The surface this nanobody covers is a patch of short helical turns, flanked by strands and loops, where exposed hydrophobic side chains sit among charged ones. It belongs to an arginyl tRNA synthetase N-terminal domain-containing protein from Flavobacteriaceae. Every structure and outcome we discuss is computed rather than measured, with effects on binding read from models of the complex.

Here is the target: MRNLQEILKQHTQKAVEQLFSVQLENIELQQTKKEFEGDITIVIFPMLRQIKGNPEQIGQQIGTFLQENVKEVESFNVIKGFLNFSNFGFLLH

And here is the starting nanobody: QVQLVETGGGLVQPGGSLRLSCAASGFTINPFLRGWARQVPGKGLEWVSYIDDDGSTWYQDSVKGRFTISRDNAKSTVYLQMNSLKPEDTAVYYCATVIEESDYGRTGLSWGQGTQVTVSS

Co-folded model of the target and the binder:
């Protein structure tokens, strides 16, 4: 069974390809900062080398795509270029 | 650790100009992206402009044609020239630097203390 990080990376690559016509090799994940709501964060800033635009809007578009296409994504928020996800629902059995 | 200091804010009449400066001090690092964000009182932070390490720039639509970002790498300084200022440009302007942290290879974001820009008659 693939882990949640691999699922997020693969779907983020699909989102970026569909939304921006860009193929990203690497997706940076971080543990969400304690001051933000969420469990795992996708960092938008590295994408700006290939996608010039408002980091908040880019994050919003990717987050919406993931929420629509990844069942484990319950909610997201975008703060300053950090795309934070909540309630992934993966539990080890 | 990077320390960022903004200067150049102040009170200006509509149609006026200001030039913001952001000097990096402390440790020398390779910033991947430098930029400006602003906070209107009682509202969230919004990105205004950035310049990456290859010199490519971005501007939000509301400032295009009025604001110009530039840099002087020898002085570790980034500038924001703000022309044709409007009351809606009133905000605290923060310099931001995006770096790749060497310890974990993770992207980090550092902010300055902010400088107030007030556009009022």
């Amino acid at each position: 069974m693939r882990n949640l990080q691999e699922i997020l990376k693969q779907h983020t690559q699909k989102a970026v390809e569909q939304l921006f016509s860009v193929q990203l090799e690497n997706i940076e994940l971080q543990q969400t900062k304690k001051e933000f709501e969420g469990d795992i964060t996708i960092v938008i800033f590295p994408m700006l080398r290939q996608i010039k635009g408002n980091p908040e809007q880019i994050g919003q578009q990717i987050g919406t795509f993931l929420q629509e296409n990844v069942k484990e994504v319950e909610s997201f928020n975008v703060i300053k270029g950090f795309l934070n996800f909540s309630n992934f629902g993966f539990l080890l059995h | 650790q990077v320390q960022l200091v903004e200067t150049g804010g102040g009170l200006v009449q509509p149609g006026g100009s200001l030039r913001l400066s952001c000097a990096a001090s402390g440790f020398t690092i390779n910033p991947f992206l430098r930029g400006w964000a602003r906070q209107v009182p009682g509202k969230g932070l919004e990105w205004v402009s950035y310049i990456d390490d290859d010199g490519s720039t971005w501007y939000q639509d509301s400032v295009k044609g009025r604001f110009t970002i530039s840099r002087d790498n020898a002085k570790s300084t980034v500038y924001l020239q703000m022309n044709s200022l409007k009351p809606e440009d009133t905000a605290v302007y923060y310099c931001a630097t995006v770096i790749e942290e060497s310890d974990y290879g993770r992207t980090g974001l550092s902010w300055g203390q902010g400088t107030q820009v007030t556009v009022s008659s």

Numbering runs sequentially along each chain, without an antibody scheme. At the outset, the binder surrounds the target's F45 with F32, W47, V98, T107 and L109. Its CDR2 lies along the target from L48 to P55, and its CDR3 reaches the target's E28 and Q30. Each candidate is made from the running best and compared with it.

We begin in CDR2 with D52E, which is predicted to be neutral. The aspartate forms a salt bridge with the target's K52. Glutamate keeps that bridge and adds contact with the target's L48, to no evident advantage, so the starting design remains the running best.

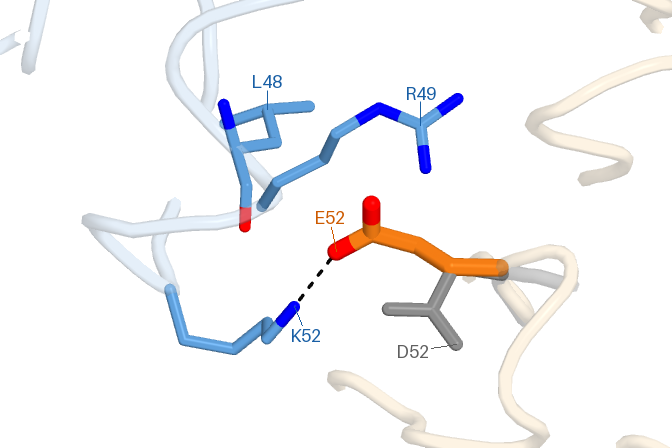
D52E is shown beside the target's L48, R49 and K52, with the old side chain in gray, the new one in orange and target residues in blue. In every panel, a dashed line is a polar contact in that particular model; the discussion ignores those that don't recur across predictions.

R106Q, in CDR3, is also predicted to be neutral. Arginine and glutamine both rest against the target's Q30, which suggests that the positive charge is dispensable. We keep the arginine.

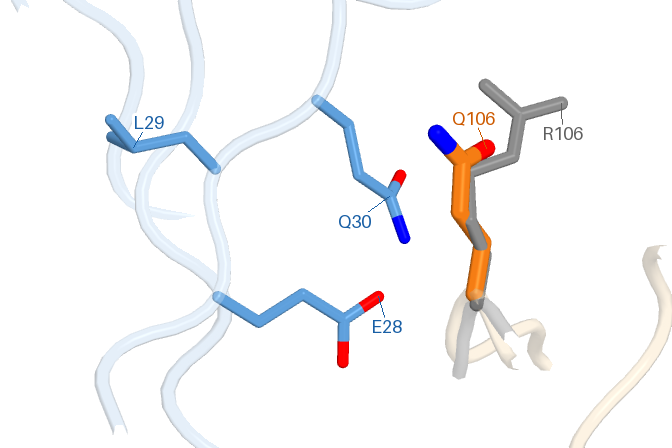
R106Q is shown with the target's E28, L29 and Q30.

Three CDR3 mutations together, I99S/S102Y/G108E, are predicted to be beneficial. Positions 99 and 102 have no lasting contact with the target before or after, and E108 only grazes the target's K33. Elsewhere, the binder's W47 gains contact with the target's K80. A change in the loop's shape or charge may be responsible, but the contacts explain little and we cannot credit any one mutation. All three enter the running best.

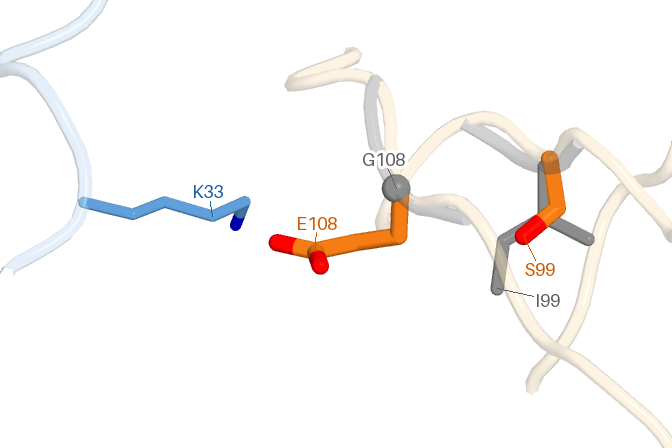
G108E and I99S are shown with the target's K33.

For L109I, further along CDR3, the prediction is neutral. Leucine touches the target's F45, K80 and F82, while isoleucine keeps only the two aromatic rings. The binder's W47 also loses its contact and backbone hydrogen bond with the target's K80, so those interactions seem expendable. Leucine stays.

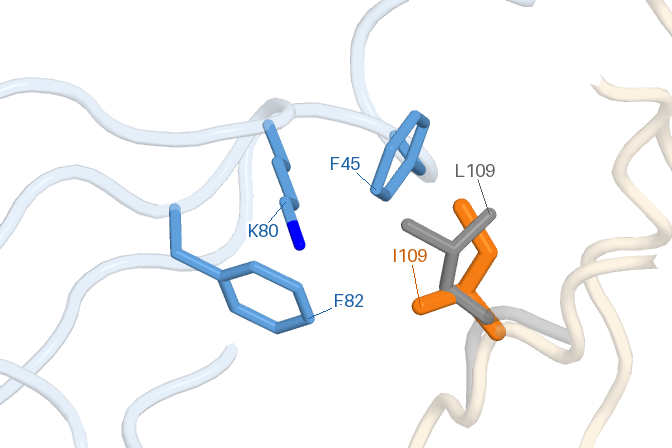
L109I is shown among the target's F45, K80 and F82.

R106L comes out neutral in the prediction. In the running best, the arginine lies against the target's Q30, close to the like charge of its K33. Leucine removes that pairing and touches the target's E28 and Q30, while the binder's W47 lets go of K80. There is no net gain, and we leave it behind.

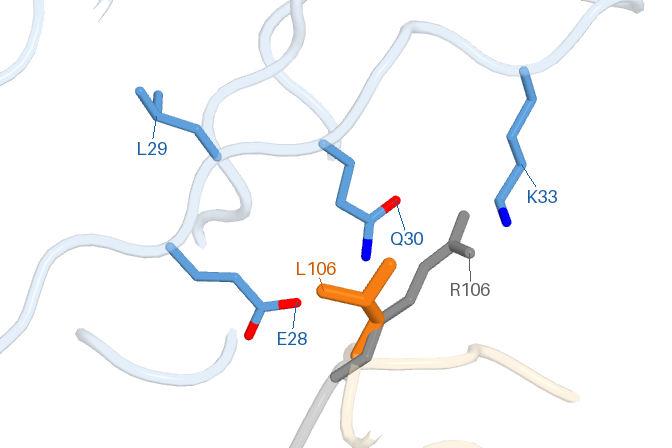
R106L is shown with the target's E28, L29, Q30 and K33.

W58Y, in CDR2, is predicted to be strongly deleterious. Tryptophan covers the target's loop at G53 and N54. Tyrosine still touches both and adds the target's K52. The binder's W47 loses K80, but that also happens in neutral candidates, so the contacts do not account for the drop. Perhaps the broad indole covers the backbone exposed at glycine better than a single ring can. Tryptophan stays.

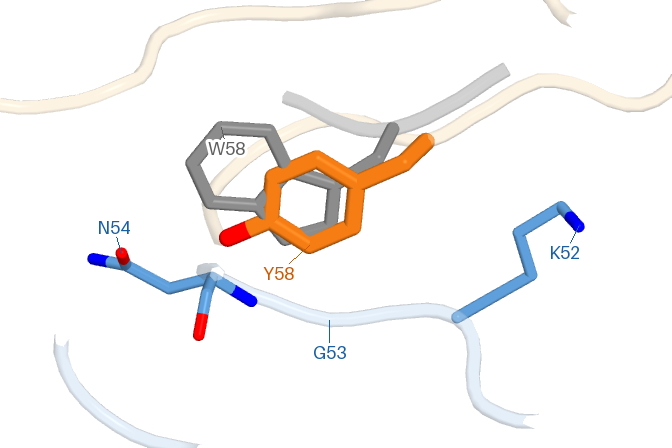
W58Y is shown against the target's K52, G53 and N54.

With R106I, the predicted effect is deleterious. Where arginine leans on the target's Q30, isoleucine only brushes E28 and Q30, and the binder's W47 again loses K80. Since glutamine and leucine are tolerated, lost charge is an unlikely cause. Branching next to the backbone may suit this loop poorly. The running best is unchanged.

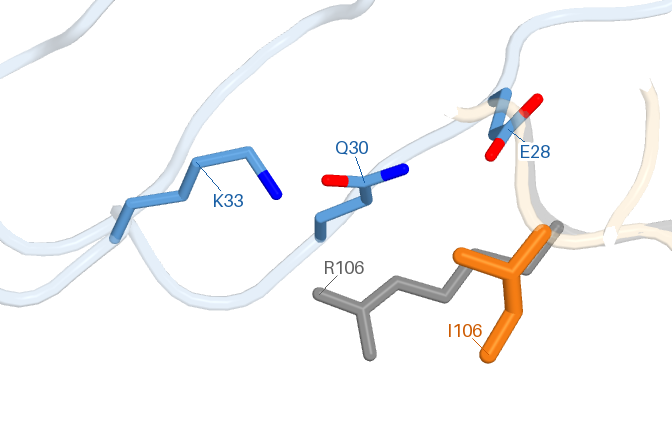
R106I is shown with the target's E28, Q30 and K33.

Next door, G105I is predicted to be neutral. Glycine and isoleucine alike make only marginal contact with the target's E28, so the added bulk appears to find nothing to cover. We keep glycine.

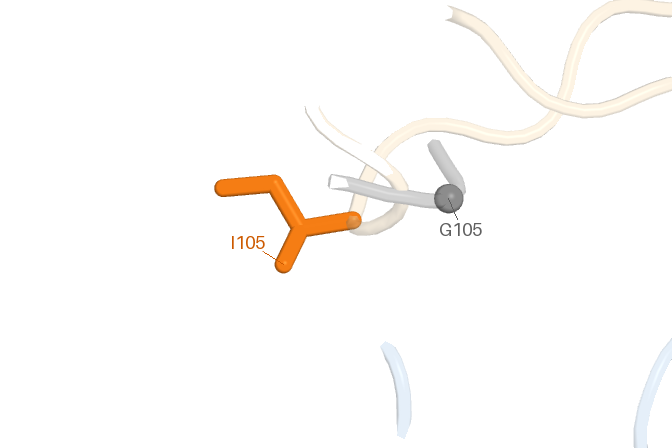
G105I is shown with no target residue near enough to be drawn.

The combination D52Y/W58R/G105K is predicted to be strongly deleterious. The model no longer places the binder with confidence, so we have no new contacts to read. The mutations remove the acid paired with the target's K52 and the indole over its G53 and N54, and they add two positive charges against a surface already bearing lysines and arginine. Any of this could matter, and none is kept.

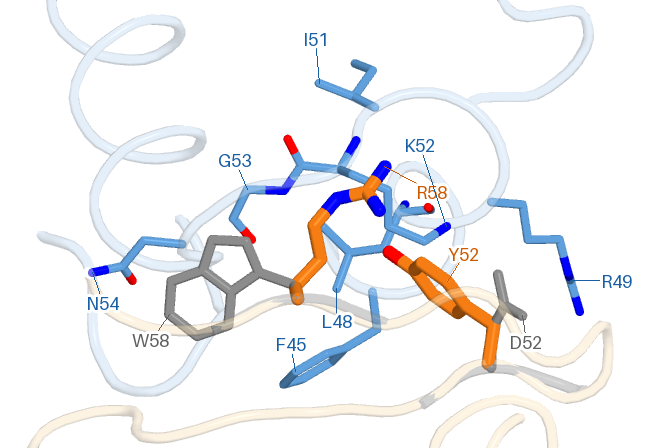
W58R and D52Y, laid onto the earlier design's pose, are shown with the target's F45, L48, R49, I51, K52, G53 and N54.

D52V on its own is predicted to be beneficial. It gives up the salt bridge to the target's K52, and valine sits only lightly against the target's L48, R49 and K52. The binder's S56 now hydrogen bonds to that lysine, while W47 loses some contact with the target's K80. An exposed salt bridge often earns little, because both charges must shed water. A compact nonpolar residue may suit the neighborhood of L48 better, with serine satisfying the lysine. V52 joins the running best.

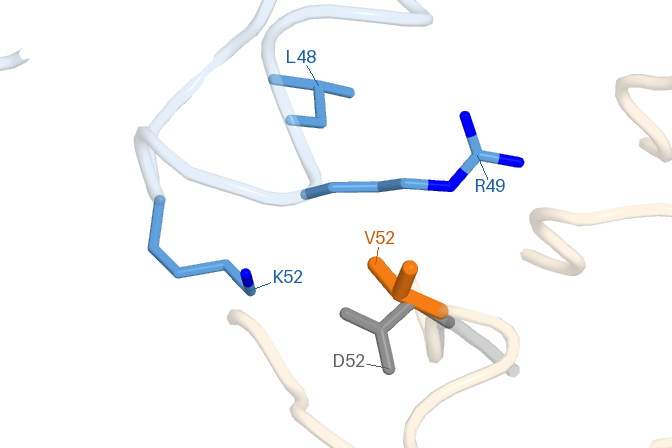
D52V is shown with the target's L48, R49 and K52.

In CDR1, L33V is likewise predicted to be beneficial. Both side chains touch the target's L48, but with the smaller one in place, the binder's V52 settles against L48 too. We can infer that trimming one residue lets its neighbor fit more closely. V33 is carried forward.

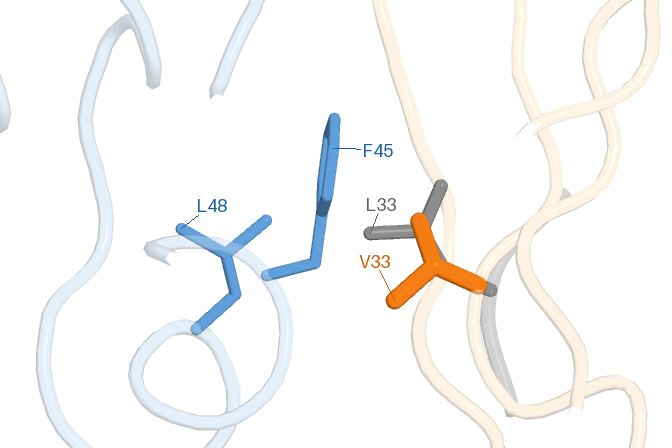
L33V is shown with the target's F45 and L48.

For Y50R, in CDR2, the prediction is strongly deleterious. Tyrosine lies against the target's L48 and P55 and hydrogen bonds to the backbone of its G53. With arginine, no reliable binding arrangement emerges. A flexible cation near the target's K52 is probably a poor substitute for a ring that supplies both a flat surface and a well-placed hydroxyl. Tyrosine stays.

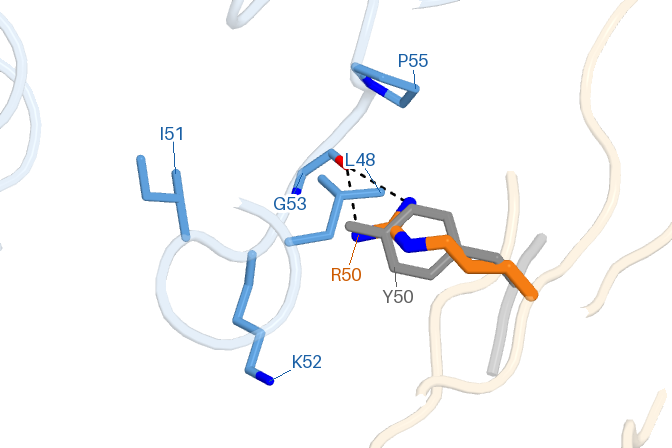
Y50R is shown with the target's L48, I51, K52, G53 and P55.

F32Y/V33Y/W58Y is predicted to be strongly deleterious as well. Y32 still touches the target's F45 and P46, Y33 adds F45 to L48, and Y58 remains over G53 and N54. The binder's W47 trades its hydrogen bond to the target's K80 for one to E56, V52 loses the target's L48, and T107 loses F45. Crowding at position 33 is plausible, but W58Y alone already carries a large predicted penalty, so we cannot judge the other two. We keep none.

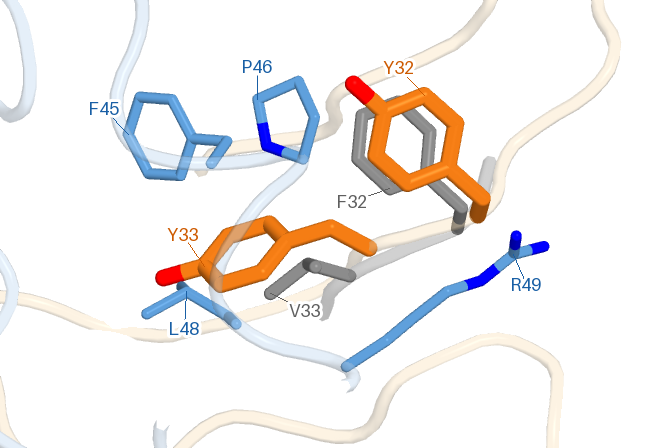
F32Y and V33Y are shown with the target's F45, P46, L48 and R49.

The prediction for V52I/T57S/T107E is again strongly deleterious. I52 adds the target's K52 to its contacts with L48 and R49, and S57 loses a faint touch on that lysine. The larger change is in CDR3, where T107 hydrogen bonds through backbone to the target's E28 and Q30, makes a further bond to E28, and rests on V43 and F45. Glutamate loses all of these, touches the target's P46 and brings a negative charge near E28. The binder's F32 also loses F45, and W47 its bond to K80. T107E is the likeliest cause, though it is not isolated, and the running best stands.

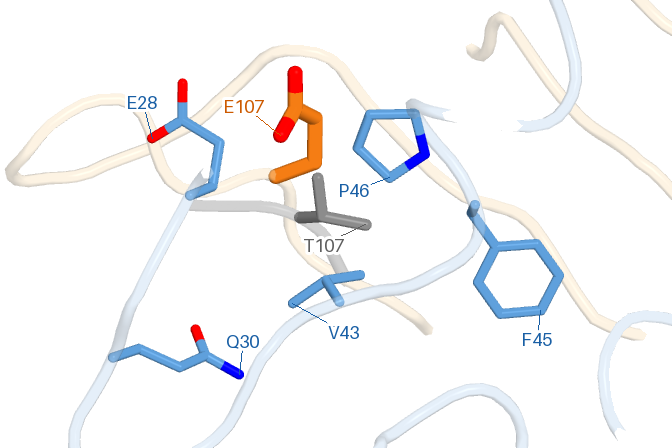
T107E is shown with the target's E28, Q30, V43, F45 and P46.

V52I/D53L/R106G is predicted to be deleterious. The binder's D53 forms a salt bridge with the target's R49, which leucine hardly reaches. I52 shifts from the target's L48 and R49 to K52, while position 106 only skims E28 and Q30 before and after. The lost bridge and the shifted contacts are both reasonable suspects. These mutations are dropped.

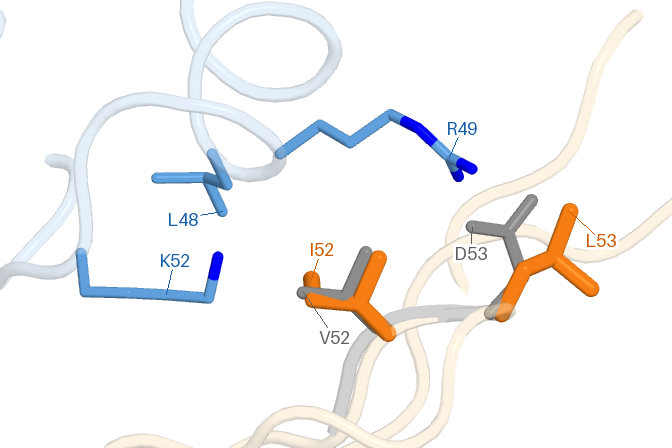
V52I and D53L are shown with the target's L48, R49 and K52.

F32L/D53E/V98T, too, has a deleterious predicted effect. E53 preserves the bridge to the target's R49, but L32 leaves the target's F45 and P46 for R49, and T98 moves from F45 to P46. The binder's V33 and A96 pick up F45, and W58 gains P55. Meanwhile V52 loses the target's L48, T107 loses V43, and W47 loses its bond to K80. The hydrophobic cluster seems to rearrange into a poorer fit, though no single mutation can be blamed, and none is kept.

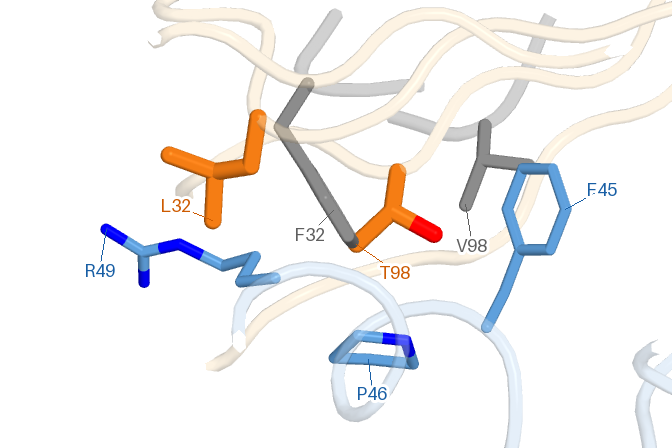
F32L and V98T are shown with the target's F45, P46 and R49.

The best design overall carries L33V/D52V/I99S/S102Y/G108E. It is predicted to bind far better than the start, and its interface is modelled with confidence.

Its sequence is: QVQLVETGGGLVQPGGSLRLSCAASGFTINPFVRGWARQVPGKGLEWVSYIVDDGSTWYQDSVKGRFTISRDNAKSTVYLQMNSLKPEDTAVYYCATVSEEYDYGRTELSWGQGTQVTVSS

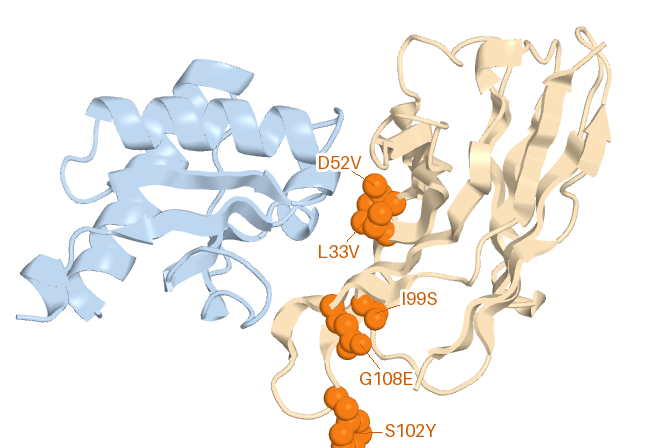
The whole final complex is shown with the target in pale blue, the binder in pale orange and the side chains that differ from the start as orange spheres.

So what does this target want? The predictions favor a hydrophobic ring around its F45, supplied by the binder's F32, W47, V98, T107 and L109, and compact valines at binder positions 33 and 52 against its L48. Along the target's G53 to P55, they favor the binder's Y50 and W58, where arginine and tyrosine respectively are very costly. The target's K52 seems content with a hydrogen bond from the binder's S56. On evidence from combined mutations only, they also favor an acid at binder position 53 facing the target's R49, and threonine at 107 bonded to its E28 and Q30.

Binder positions 105 and 106 are more forgiving, although isoleucine at 106 is disfavored. The CDR3 trio of S99, Y102 and E108 is best kept as a set. Beyond that, the predictions suggest avoiding an acid beside the target's E28, new positive charge in CDR2, and bulk that crowds the fit around the target's L48.